# Designing a nanobody against a pyridoxamine 5'-phosphate oxidase family protein

The target was a pyridoxamine 5'-phosphate oxidase family protein from Nitrososphaerota, possibly a single domain of it.

Target sequence: MIQYLIDSDIPIRLACLSTSDWPAVVSLWYVYRGEKFYCATQNTAKIVKYLRCSPKCGFEIAGDRFPYRGIRGYGKASILKDKGEDILRLLVQKYFKGKETSRLYKLLLSEKHLQDEVAIEVAPVSMFEWDYKERMSDSV

Starting nanobody, numbered sequentially along the chain: QVQLVESGGGLVQAGGSLRLSCAASGSSIDMDLVGWYRQAPGKQRELVAAIVEFASSAYADSVKGRFTLSRDNAKNTVYLQMNSLKPEDTAVYYCNVDEEGPYWGQGTQVTVSS

Here is the predicted structure of the unmutated complex.
């Protein structure tokens, strides 16, 4: 479970309630550390508003390649205004490895973008791994 | 083979607004990867707005708060709404999904008079 979370470049999918009580799903980059998930986004993003109003969320990290596997669960989100830059820097190290000269990498680390970045901390309450590899095929 | 086509440029007074469009001529381009670039005479091309995969849009410091990306999936089109325009925004604007690729369109000229 932990090694999959560390090695994976698959985004986390967060499920939460919108402010009009619809189930919403957002895909985010994440790092897993200290038994929590950390994402970063702009303070004005809708997901930030939703989680401030209703912090209970579901999550999944799962690939789309056969045989299918993933991590699934639910937990509570916290918005950390003072951690946004730190978490974003970890995310770009994870997802932009070898692309540090790209204009997008530089845009994400621009002063005004960093000033408005917040961290989303997800503390799991329940989490489990599912893996159909052994169930679906022993010859793979 | 599939090209992105920019439109919506023009001449506008400082403080005015324009909306640029980026339309795909085919169905194979992932419009979630679109970035807006601009190039003023004698300057290097710069990324000013991009859809960030899985999260939000990002903007260069010089345009943040004034420019807004939006998307119309039914029309396979990405828009750049440009408000509170300044003479410094004068440039040819391009959209692209691969800044390292060889193919840039003709762009659309934005000219902001003082």

Nothing was assayed; all structures and binding outcomes were predicted by a model.

## CDR2 and the neighbouring CDR1

The first mutant carried Y59→M in the binder's CDR2, which greatly hurt predicted binding relative to the starting design, the initial reference. Y59 had only grazed the target's L107 and S110, yet with methionine no reliable complex emerged. The ring may have supported the binder's own structure.

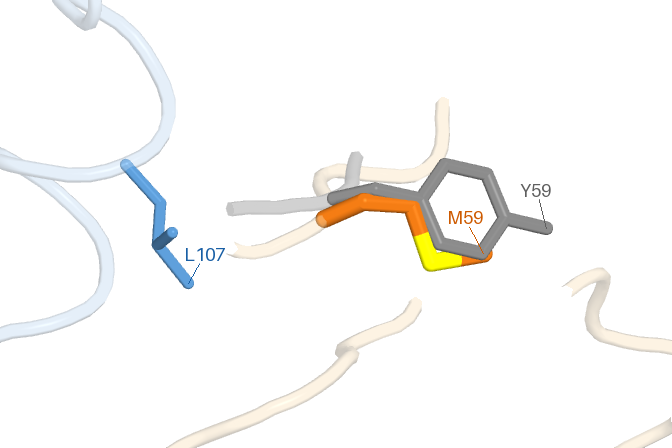
Y59→M near the target's L107, with the old side chain in gray, the new one in orange and target residues in blue. Only one of the repeated predictions is pictured each time, with dashes for its possible hydrogen bonds; only those that persist from model to model count as bonds in the text.

The mutant combining E53→D and F54→I was predicted to perform far worse than the reference. Binder E53 had merely brushed the target's W29, whereas F54 had rested against P11, S27, L28 and W29. Losing that broad aromatic surface was a plausible cause, but the replacements were not separated and the binding mode was uncertain.

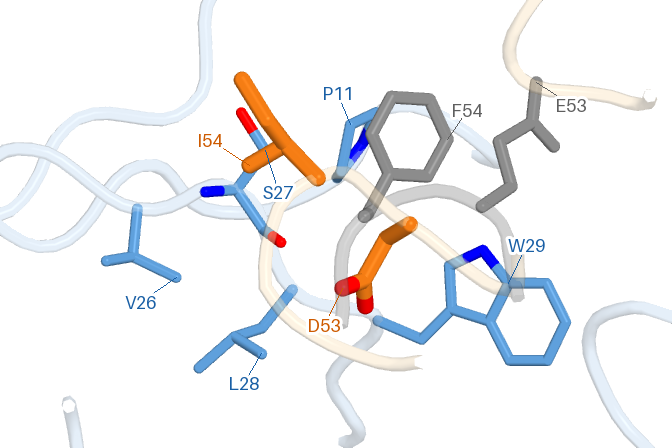
E53→D and F54→I beside the target's P11 and V26 to W29.

With L33→N in CDR1, the binder was expected to bind more tightly, and this mutant became the reference. Neither side chain touched the target consistently, so the effect was presumably indirect. Binder S56 gained contact with the target's Q42, and A58 with H113, while V52 left L108.

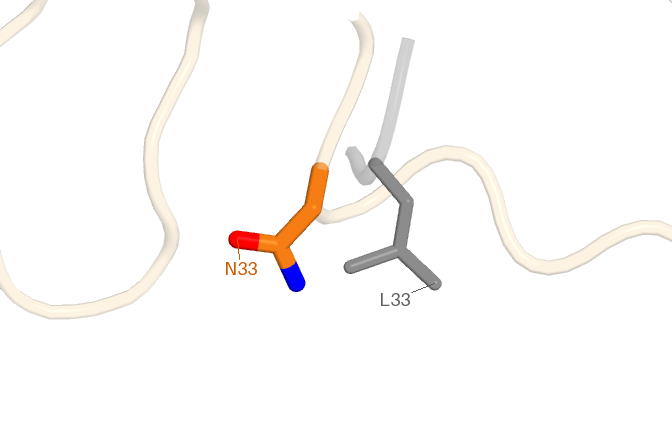
L33→N, with no target residue close enough to be drawn.

The model estimated that S57→Y diminished binding. Like serine, tyrosine only skimmed the target's Q42 and H113. Its bulk may have disturbed CDR2, since binder F54 lost its backbone hydrogen bond to the target's W29, A55 left W29, and V52 left L104.

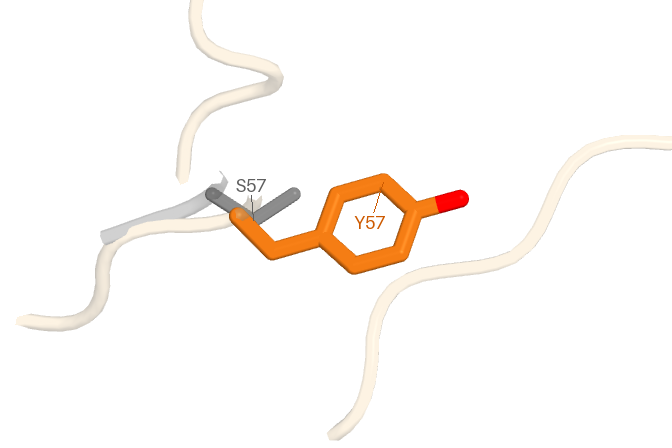
S57→Y, with no target residue close enough to be drawn.

Compared with the reference, E53→N came out worse in the prediction. Where glutamate had hardly reached the target, asparagine lay against L28 and W29 and hydrogen-bonded to the backbone of W29 and A40. However, binder F54 lost both its contact with L28 and its backbone bond to W29. The new bonds apparently came at the expense of more useful ones.

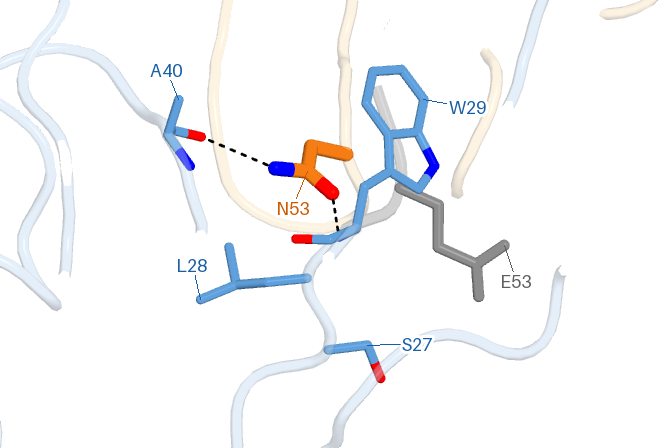
E53→N beside the target's S27, L28, W29 and A40, with the old binder laid onto the new pose.

## The CDR2 surface facing the target's W29 and Q42

Binding was next evaluated for F54→Y with Y59→N, a pair predicted to hurt it severely. Binder Y54 kept the contacts of phenylalanine, and N59 touched the target only lightly. Farther away, binder E99 lost its salt bridge to the target's R103. The earlier methionine result cast suspicion on position 59, without proving it responsible.

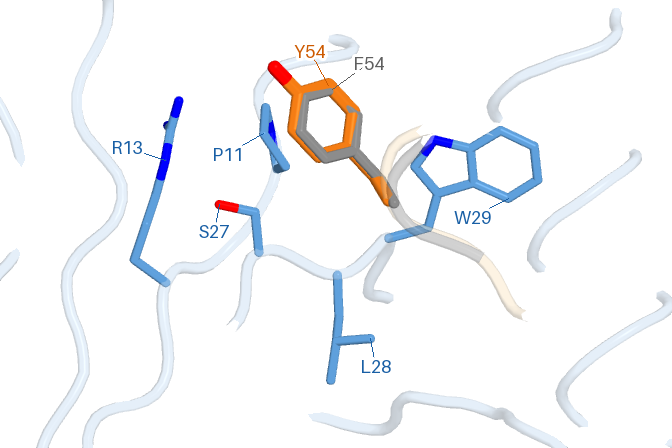
F54→Y beside the target's P11, R13, S27, L28 and W29.

Against the target, the F54→L, S56→V mutant performed much worse than the reference in the model, which could not place it reliably. The pair removed the binder's ring from the target's P11 and S27 to W29, and its hydroxyl from beside Q42. Either loss could have mattered.

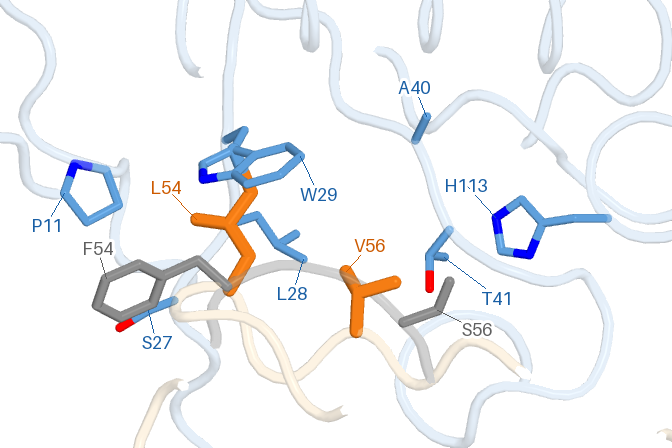
F54→L and S56→V among the target's P11, S27 to W29, A40, T41 and H113.

With S56→V and S57→A, predicted binding was far looser. Valine maintained the binder's contact with the target's Q42, and alanine barely reached it. Yet binder V52 and A55 left the target's W29, and F54 lost its backbone bond there, suggesting that the small polar serines had helped position the loop.

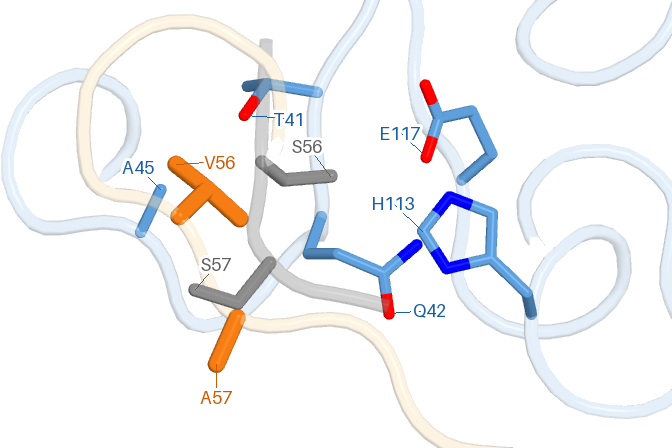
S56→V and S57→A near the target's T41, Q42, A45, H113 and E117.

The model estimated that F54→V with A58→Q sharply diminished binding, and it offered no dependable complex. Valine was probably too small to cover the target's surface around W29, while glutamine put a longer polar chain where alanine had met the target's L107 and H113. Their separate costs remained unknown.

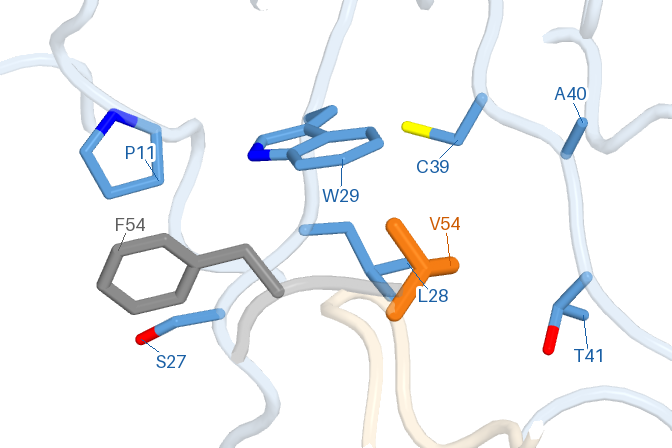
F54→V near the target's P11, S27 to W29 and C39 to T41, with the mutant laid onto the earlier design's pose.

Set beside the reference, Y59→H was computed to be far worse. Histidine kept tyrosine's faint contacts with the target's L107 and S110, but binder F54 lost its hold on L28 and W29, including the backbone bond. A smaller, more polar ring seemed a poor support for CDR2.

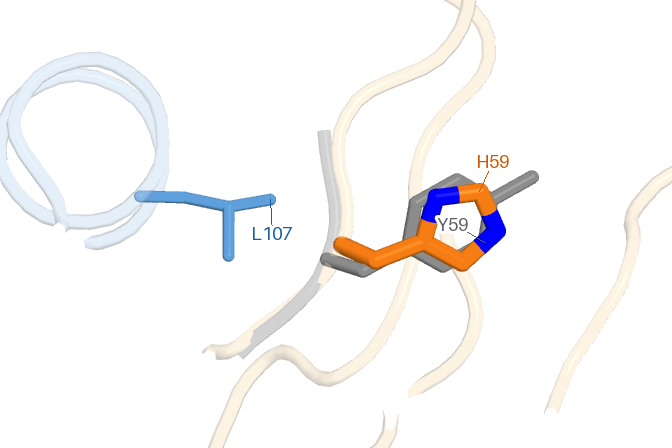
Y59→H near the target's L107.

Binding was evaluated for F54→Y with A55→L, which helped in the prediction; both replacements joined L33→N in the new reference. Tyrosine preserved the binder's contacts at position 54. Whereas A55 had rested only on the target's W29, leucine also reached L88, L91 and L108, and its backbone hydrogen-bonded to T41. Filling this hydrophobic pocket was a likely explanation, although neither replacement was tested alone.

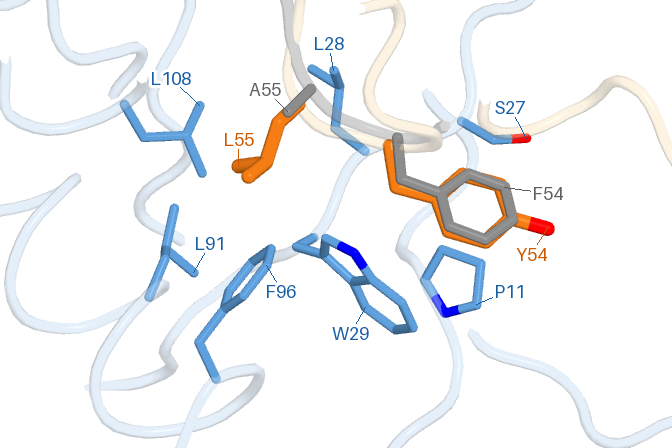
F54→Y and A55→L among the target's P11, S27 to W29, L91, F96 and L108.

## The residues flanking the CDR2 tip

The S56→D, A58→T mutant was predicted to fall far below the reference and had no trustworthy binding mode. Binder S56 had lightly touched the target's T41, Q42 and H113, and A58 had sat against L107 and H113. Aspartate may have been repelled by the target's nearby E117, or branched threonine may have been crowded.

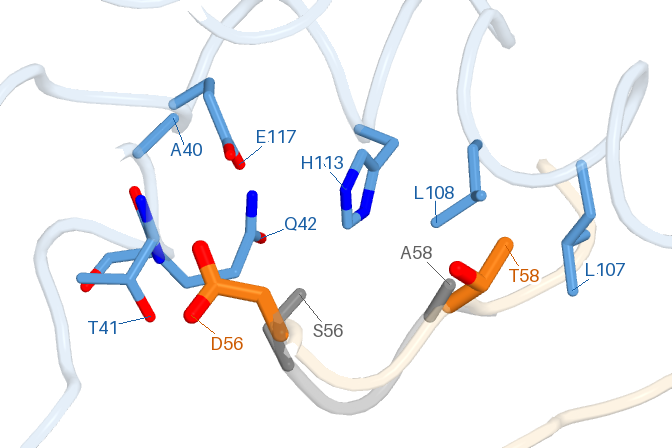
S56→D and A58→T near the target's A40 to Q42, L107, L108, H113 and E117, with the mutant laid onto the earlier design's pose.

With V52→K, the binder was expected to bind much more loosely. Lysine kept valine's contact with the target's L104 and added W29, but binder L55 lost L88, L91 and its backbone bond to T41. A long, charged chain in these nonpolar surroundings probably unseated the leucine.

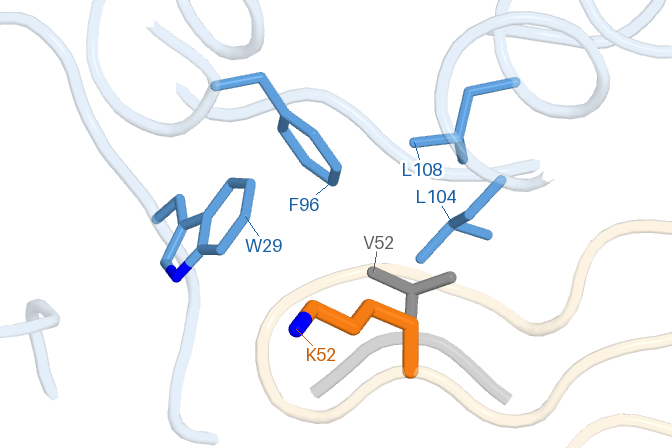
V52→K among the target's W29, F96, L104 and L108.

The model estimated that S57→G diminished binding. The binder's marginal contacts with the target's Q42 and H113 persisted, but L55 lost L91 and its bond to T41, and framework R45 lost its backbone bond to the target's R103. Since tyrosine had also fared worse here, serine perhaps maintained a loop shape that neither bulk nor flexibility preserved.

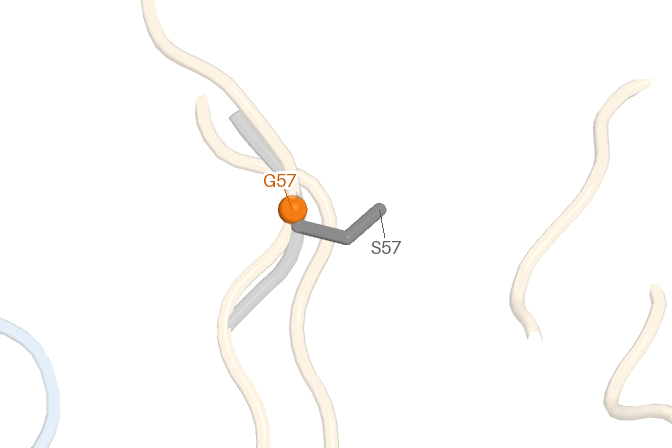
S57→G, with no target residue close enough to be drawn.

Relative to the reference, S56→R with Y59→N was far worse in the prediction. Arginine only glanced off the target's V26 and T41, and asparagine remained as peripheral as tyrosine. These sparse contacts did not explain the size of the loss.

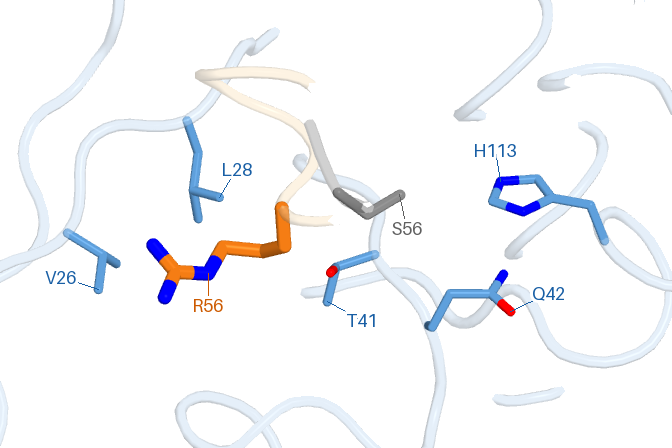
S56→R near the target's V26, L28, T41, Q42 and H113.

Binding was evaluated for A58→I, which was predicted to hurt it greatly. Isoleucine added the target's L104 and L108 to alanine's partners, L107 and H113. However, binder Y37 left the target's R103, and binder D61 lost its backbone bond to the target's K112. The larger side chain seemed to act as a wedge, displacing the framework.

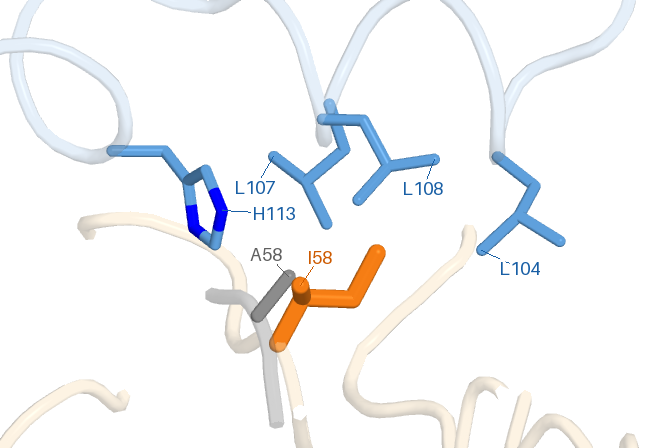
A58→I against the target's L104, L107, L108 and H113.

The mutant carrying E53→P and Y59→F outperformed the reference in the model, and both replacements were kept. Proline gave up the binder's backbone hydrogen bond from position 53 to the target's W29, while phenylalanine grazed L107 and S110 as tyrosine had. Binder V52 regained W29, though L55 left L91 and A58 left H113. Proline may have stiffened the loop while phenylalanine preserved the ring, but the contacts could not apportion the gain.

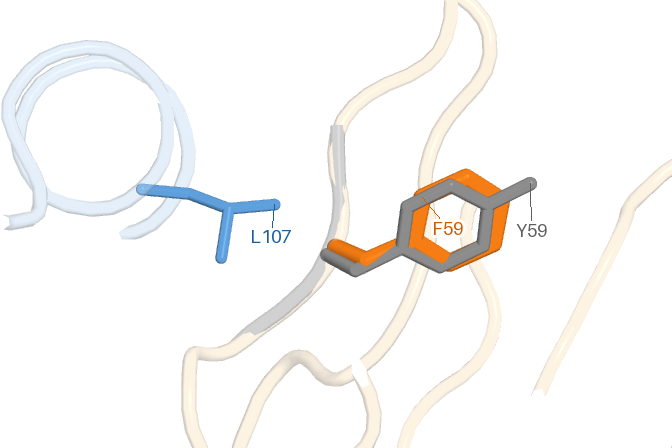
Y59→F near the target's L107.

## What the target wants from a binder

The best design carried L33→N, E53→P, F54→Y, A55→L and Y59→F. It was predicted to bind far better than the starting nanobody, with a confidently modelled interface.

Final sequence: QVQLVESGGGLVQAGGSLRLSCAASGSSIDMDNVGWYRQAPGKQRELVAAIVPYLSSAFADSVKGRFTLSRDNAKNTVYLQMNSLKPEDTAVYYCNVDEEGPYWGQGTQVTVSS

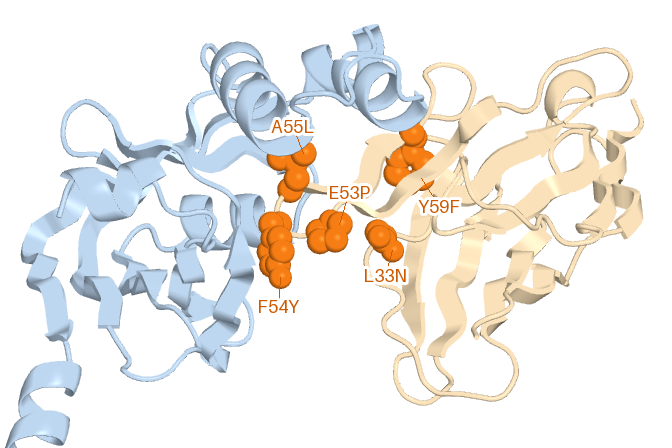
The final complex, with the target in pale blue, the binder in pale orange and side chains that differ from the start as orange spheres.

The predictions favored a hydrophobic CDR2 tip centred on the target's W29. This meant an aromatic residue at binder position 54, covering P11 and S27 to W29 and pairing with the W29 backbone. Beside it, leucine at 55 reached the target's A40, L88 and L108, and valine at 52 met W29 and L104.

The rest of the modelled interface came from binder residues that were never varied. Y37, R45, L47 and E99 gathered around the target's R103, with E99 forming a salt bridge. D61 hydrogen-bonded to the target's S110 and K112, and K64 to Q42, while K64 also paired with the target's D116.

In supporting positions, the predictions favored asparagine at binder 33, serines at 56 and 57, alanine at 58, and tyrosine or phenylalanine at 59, the latter tested only alongside proline at 53. They disfavored lysine at 52, asparagine at 53, tyrosine or glycine at 57, bulk at 58, and methionine or histidine at 59. Every mutant with an aliphatic residue at 54, a replacement at 56 or asparagine at 59 also fared poorly, though each carried a second change. Extra contacts were best avoided when they dislodged the CDR2 tip or the framework from the target.